Student: The target is DNA-directed RNA polymerase subunit omega from Verrucomicrobiota: MRDDYLKEAQKVITDPNLLINVVSRRVKQLRRGHRPLVESLEKLAPEDIALREIIEGKITYEVAA

The starting minibinder is: SDEEDPAILALKILFIRYAQAKDEEKPEVVRLLESALNRLKALGMSKEELVALVEEIAKEYIEMLEERQDPKAEEKIKKVKELLKILKKYIAQ

The predicted pose of the binder on its target:
Amino acid sequence: MRDDYLKEAQKVITDPNLLINVVSRRVKQLRRGHRPLVESLEKLAPEDIALREIIEGKITYEVAA
Amino acid sequence: SDEEDPAILALKILFIRYAQAKDEEKPEVVRLLESALNRLKALGMSKEELVALVEEIAKEYIEMLEERQDPKAEEKIKKVKELLKILKKYIAQ
């Protein structure tokens, strides 16, 4: 897991429990063969793909207030 | 199975936090790590599986730090190895 991606994603989803849940659900989807929503010339681990998707605004969490 | 418990991701994040922690912050990070390990144990992971998991998490983070030539890699790796010893002792209890 990349420290720099984690740092930037935490600025987008500031609740640590919410961040963990969003990343975990997306990693499961990616492992099941769902298409990444970001492009990278490097091969990224599923967790890092999910963090990039959060940073780039490709996935969001709907907050029930 | 094909599902991974959020506690595994929490362990990965908390390793990073420990590697960046000041001494006064370490006890809280360790407590959260122990809580995540307790959840995985309650879900049926053996002591041997928990040790293998934390060893793999440590290995992958160290490899990432070295591959990316992180400017604080030596310092972070030292803290990761320190944490690994603490967690192995906890699991063995």

All structures and binding effects here are computed predictions, with no experimental test behind them.

What happens with binder Asp2 to Leu, Ile16 to Leu and Tyr61 to Lys?

Tutor: Binding is predicted to diminish sharply. Originally, Asp2 forms a salt bridge with target Arg32, Ile16 rests against target Met1 and Leu6, and Tyr61 hydrogen-bonds to target Asp3. The variant cannot be placed reliably on the target, so the cause remains unclear.

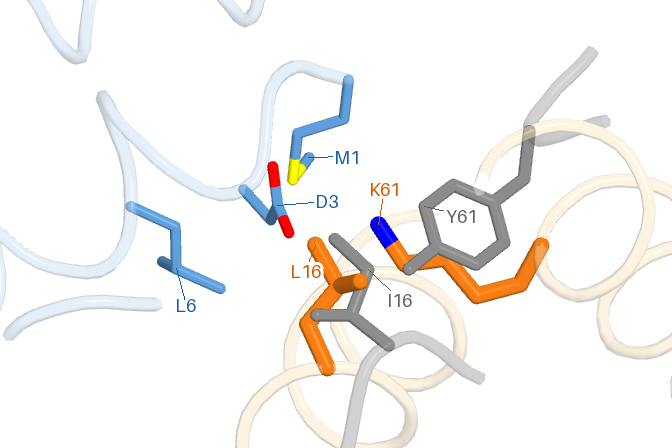
Ile16 to Leu and Tyr61 to Lys, with old side chains gray, new ones orange, and target Met1, Asp3 and Leu6 blue. Each close-up shows one of several predicted models, with close polar atoms joined by dashes; the text goes by what most predictions agree on, which may be fewer bonds.

Student: What about Ile16 to Tyr alone?

Tutor: That is predicted to impair binding. Tyrosine keeps the old contacts, reaches target Asp3 and hydrogen-bonds to the target's Met1 backbone. However, binder Lys12 loses its salt bridge with target Glu47, so accommodating the larger ring may unsettle the first helix.

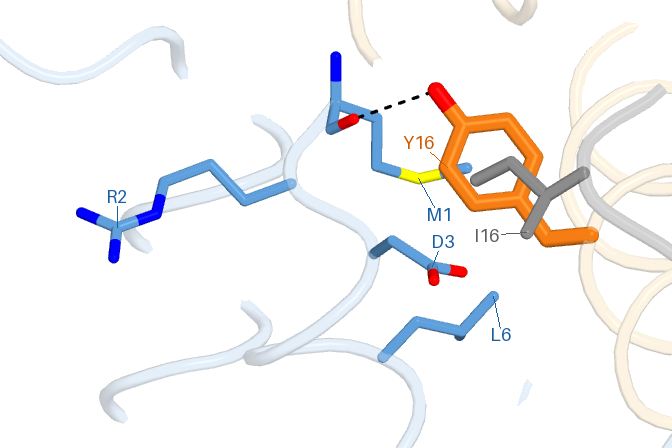
Ile16 to Tyr beside target Met1, Arg2, Asp3 and Leu6.

Student: And Asp2 to His, Ile13 to Met and Tyr61 to Phe?

Tutor: A predicted loss. Methionine adds contact with target Val23, but histidine gives up the salt bridge to target Arg32, and phenylalanine lacks the hydroxyl that bonds to target Asp3. The missing polar interactions may outweigh the extra packing.

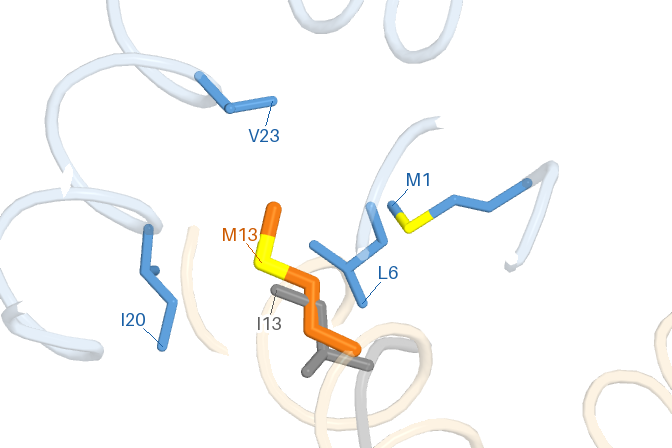
Ile13 to Met among target Met1, Leu6, Ile20 and Val23.

Student: How does Tyr61 to Leu fare?

Tutor: It is predicted to diminish binding. Leucine keeps neither the hydrogen bond nor the packing with target Asp3, and the binder shifts, its Gln20 also losing a bond to that aspartate. Tyrosine's reach and hydroxyl probably help position the binder.

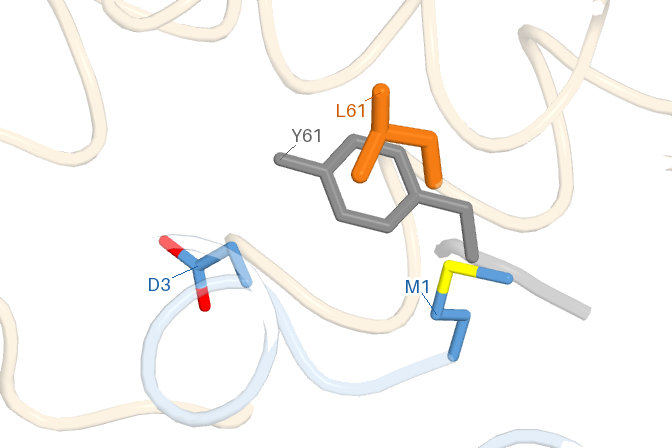
Tyr61 to Leu near target Met1 and Asp3.

Student: What do Leu9 to Val and Leu65 to Phe do?

Tutor: Predicted binding is essentially unchanged. The shorter valine keeps target Val23 and Ser24 but loses Met1 and Ile20. Phenylalanine settles against target Asp3 while binder Gln20 and Tyr61 lose their bonds to it, so gains and losses may cancel. Neither substitution is kept.

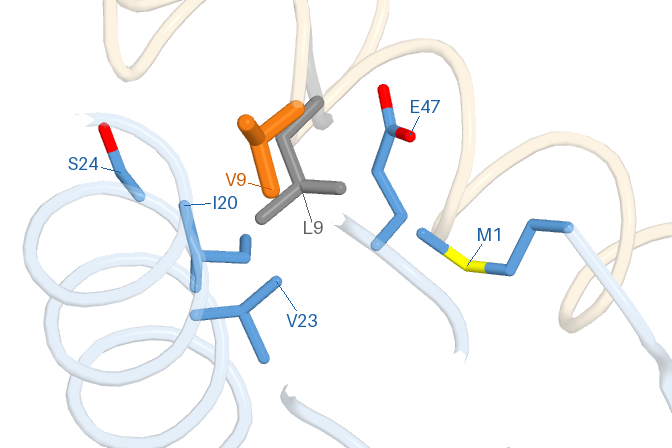
Leu9 to Val with target Met1, Ile20, Val23, Ser24 and Glu47.

Student: And Gln20 to His?

Tutor: The predicted effect is neutral. Both side chains hydrogen-bond to target Asp3, so histidine appears to do the same job. The starting design remains the parent sequence.

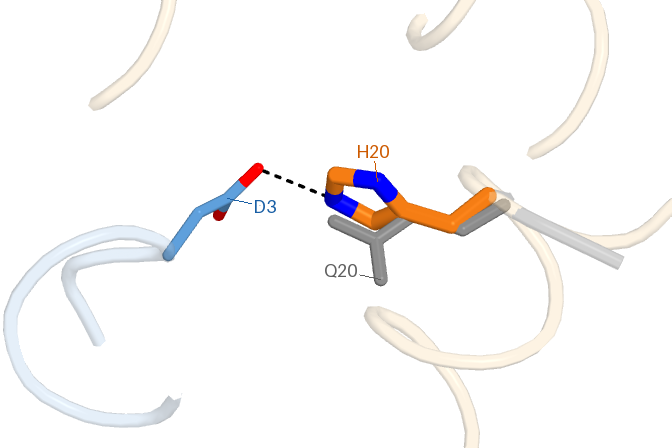
Gln20 to His beside target Asp3.

Student: What about Leu32 to Met, in the second helix?

Tutor: This is predicted to improve binding. Leucine has no lasting target contact, whereas the longer, flexible methionine reaches target Pro16, whose nonpolar ring plausibly suits it. Binder Ala10 also meets target Ile20, and binder Arg17 bonds to target Gln10, although binder Leu9 loses some packing. This variant becomes the parent sequence.

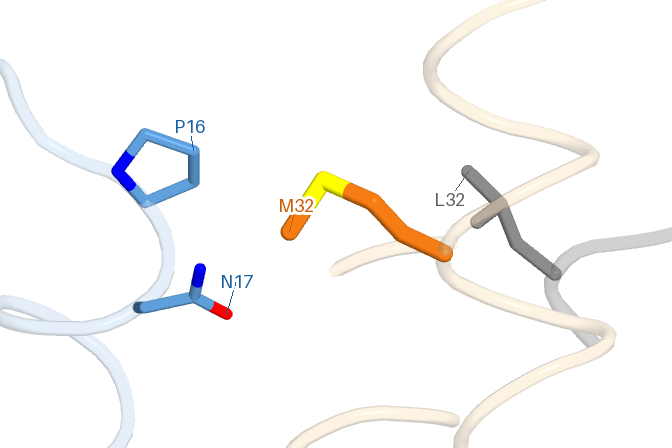
Leu32 to Met near target Pro16 and Asn17.

Student: What follows from Pro6 to Val with Ile16 to Leu?

Tutor: A predicted gain, and both join the parent sequence. Valine, like proline, only grazes the target, and leucine keeps isoleucine's contacts with target Met1, Asp3 and Leu6. Binder Asp2 gains a salt bridge to target Lys28, while binder Glu3 loses one to target Arg32. These contacts explain little, though leucine's greater preference for helices might contribute. Evidently Leu16, also present in the first variant, can be tolerated.

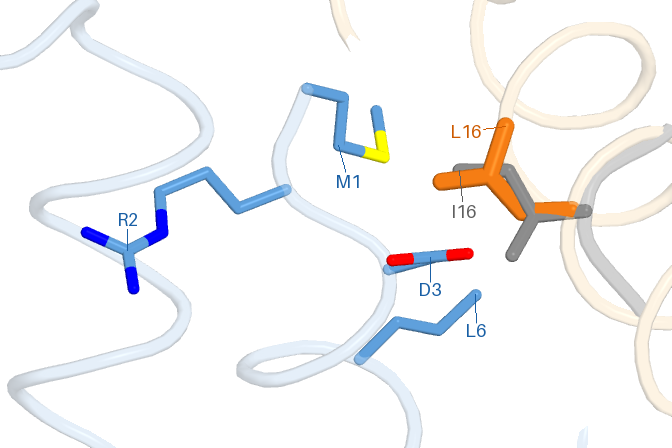
Ile16 to Leu beside target Met1, Arg2, Asp3 and Leu6.

Student: How about Arg17 to Ile, Gln20 to Gly and Glu60 to Gln?

Tutor: Together they are predicted to impair binding. Isoleucine still touches target Gln10 but loses the hydrogen bond to it and the contact with target Pro16. Glycine abandons target Asp3 and may loosen the helix. Position 60 has no stable target contact either way.

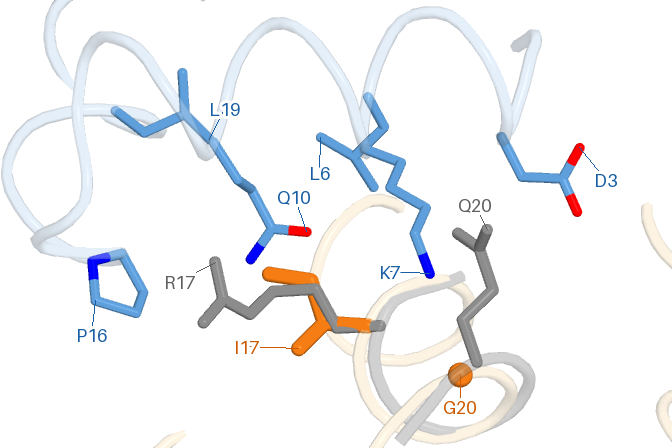
Arg17 to Ile and Gln20 to Gly near target Asp3, Gln10 and Pro16.

Student: And Leu9 to Ala with Glu28 to Ser?

Tutor: A large predicted loss. Leucine lies against target Val23 and Ser24, while alanine meets Val27 instead, and binder Ala10 leaves target Ile20. Neither residue at 28 engages the target steadily, so lost bulk at 9 is the likelier cause, though it is not isolated.

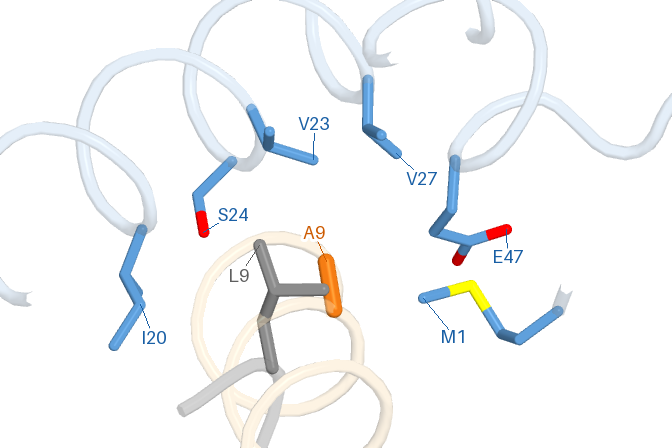
Leu9 to Ala with target Ile20, Val23, Ser24 and Val27.

Student: What does Arg68 to Pro do?

Tutor: It is predicted to diminish binding greatly. Arginine forms a salt bridge with target Glu42 and leans on target Arg2 despite their like charges. Proline does neither, and binder Met64 also loses target Arg2. Lacking a backbone amide hydrogen, proline may distort the third helix as well.

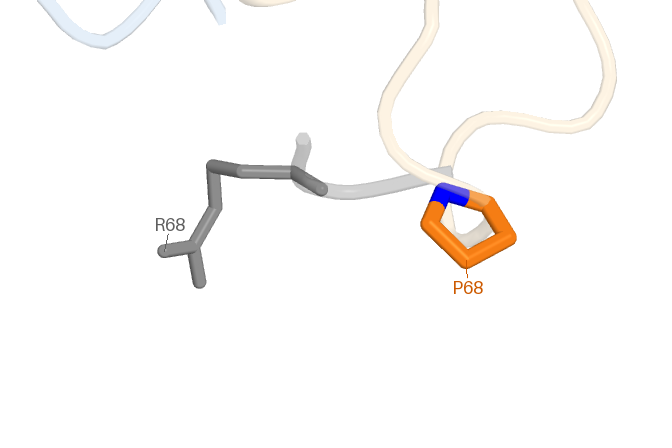
Arg68 to Pro, with the old binder overlaid on the new pose and no target residue near enough to draw.

Student: What about Ala10 to Glu, Tyr61 to Thr and Leu65 to Phe?

Tutor: This variant is predicted to impair binding. Alanine sits against target Ile20, a nonpolar partner that charged glutamate only brushes. Threonine loses tyrosine's hold on target Asp3, and position 65 still only skims that residue, apparently offering little compensation.

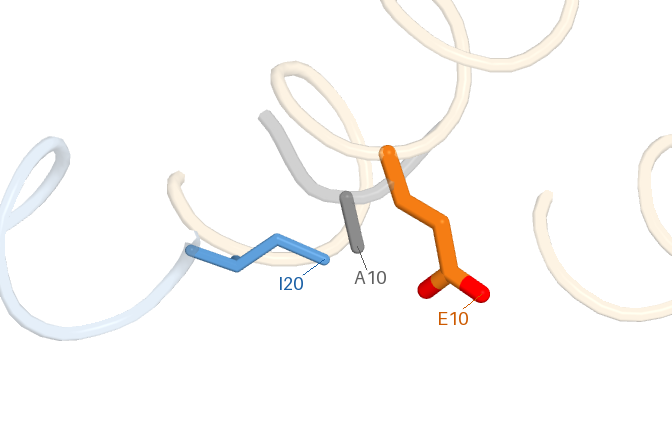
Ala10 to Glu beside target Ile20.

Student: And Leu16 to Arg, Met32 to Val and Arg68 to Gln?

Tutor: The predicted loss is severe. Arg16 gains a salt bridge with target Asp3, but valine no longer reaches target Pro16, and glutamine loses target Arg2 and Glu42. Binder Gln20 also loses its contacts with target Asp3. The new charge pair seems unable to offset such widespread losses.

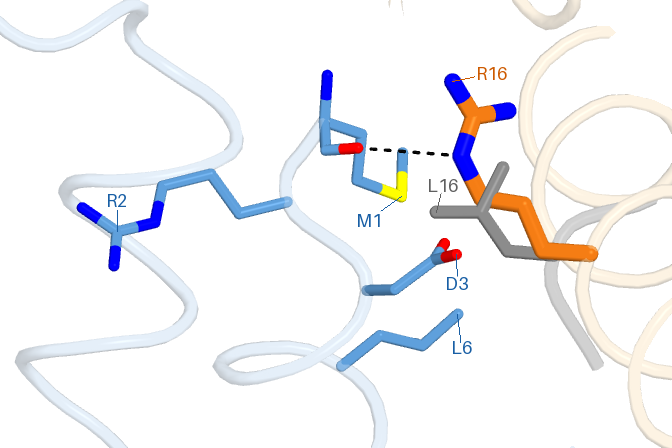
Leu16 to Arg near target Met1, Arg2, Asp3 and Leu6.

Student: How do Asp2 to Gln, Leu9 to Ile and Met32 to Gln fare?

Tutor: They are predicted to diminish binding. Isoleucine adds target Ile20, but position 2 loses its salt bridge to target Lys28, and position 32 lets go of target Pro16. Glutamine is about as long as methionine, which suggests that nonpolar character matters there alongside reach.

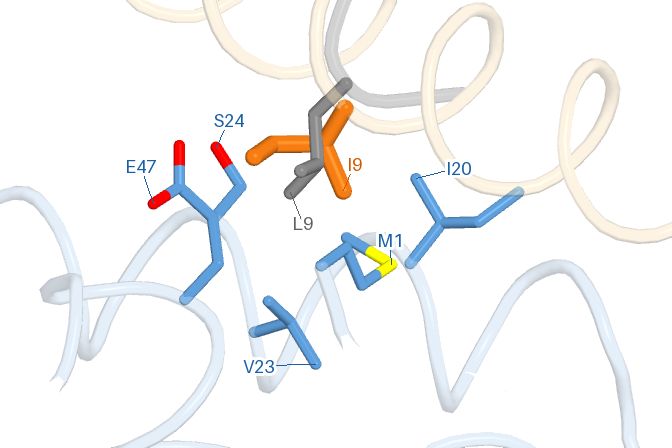
Leu9 to Ile with target Met1, Ile20, Val23, Ser24 and Glu47.

Student: What about Leu14 to Asn, Val29 to Ile and Lys72 to Glu?

Tutor: They are predicted to boost binding, and all three enter the parent sequence. Asn14 picks up only a glancing contact with target Ile20, positions 29 and 72 still have no steady partner on the target, and binder Arg17 loses its hydrogen bond to target Gln10. The contacts do not explain this gain.

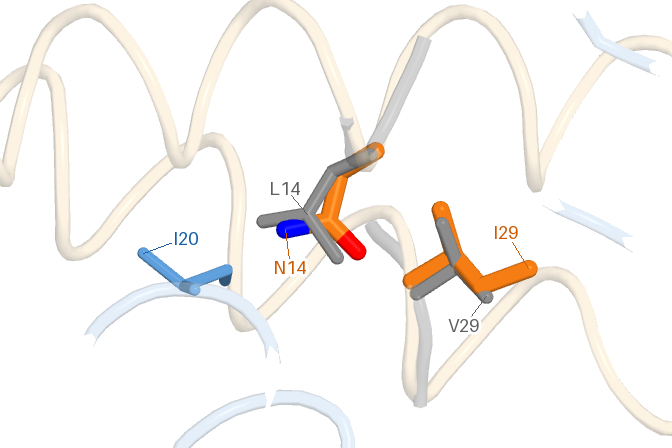
Leu14 to Asn and Val29 to Ile, shown with target Ile20.

Student: And Leu9 to Met, Glu28 to Lys and Leu65 to Phe?

Tutor: Predicted binding stays about level, so the parent sequence stands. Methionine matches leucine's contacts with target Ile20, Val23 and Ser24, while position 28 loses a faint touch on target Pro16. Phenylalanine gains target Asp3 as binder Tyr61 loses it, perhaps an even exchange.

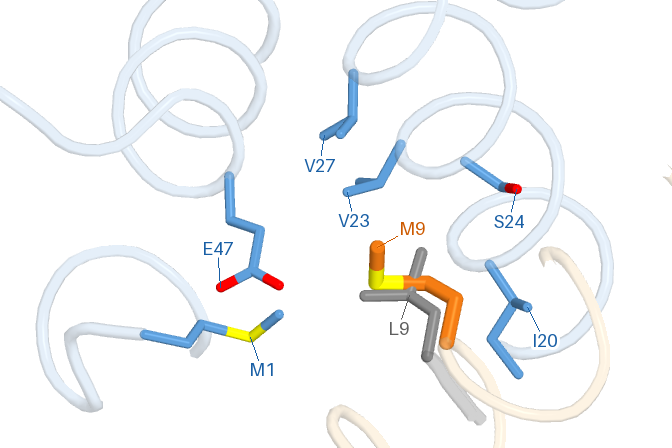
Leu9 to Met among target Ile20, Val23, Ser24 and Val27.

Student: Which design is best overall?

Tutor: The one carrying Pro6 to Val, Leu14 to Asn, Ile16 to Leu, Val29 to Ile, Leu32 to Met and Lys72 to Glu. It has a confidently modeled interface and a large predicted gain over the start: SDEEDVAILALKINFLRYAQAKDEEKPEIVRMLESALNRLKALGMSKEELVALVEEIAKEYIEMLEERQDPEAEEKIKKVKELLKILKKYIAQ

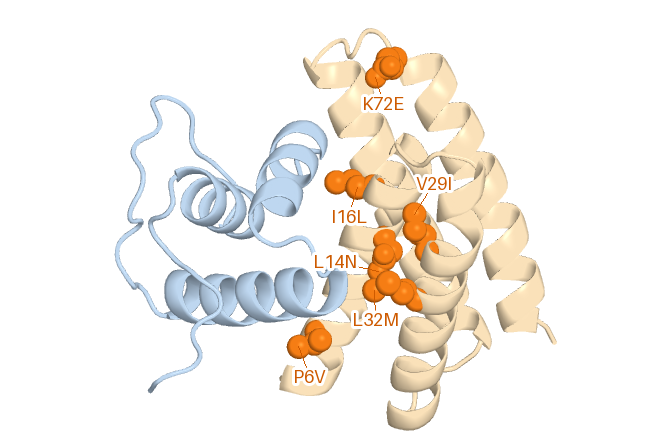
The whole final complex, with the target pale blue, the binder pale orange and substituted side chains as orange spheres.

Student: So what does this target want from a binder?

Tutor: The predictions favor a nonpolar face on the first helix, with Leu9, Ala10, Ile13 and Leu16 covering target Met1, Leu6, Ile20 and Val23. Position 9 appears to accept valine or methionine too. Binder Met32 extends the packing to target Pro16 and is the only gain traced to a single substitution.

They also favor polar partners around target Asp3: binder Tyr61, Lys76, and glutamine or histidine at 20. Long arginines suit position 17, against target Gln10 and Pro16, and position 68, which joins binder Met64 against target Arg2.

They disfavor proline at 68, tyrosine at 16 and leucine at 61. Less certainly, because these come with other substitutions, they argue against alanine at 9, charge at 10 or 16, glycine at 20, valine or glutamine at 32, and removing the negative charge at 2.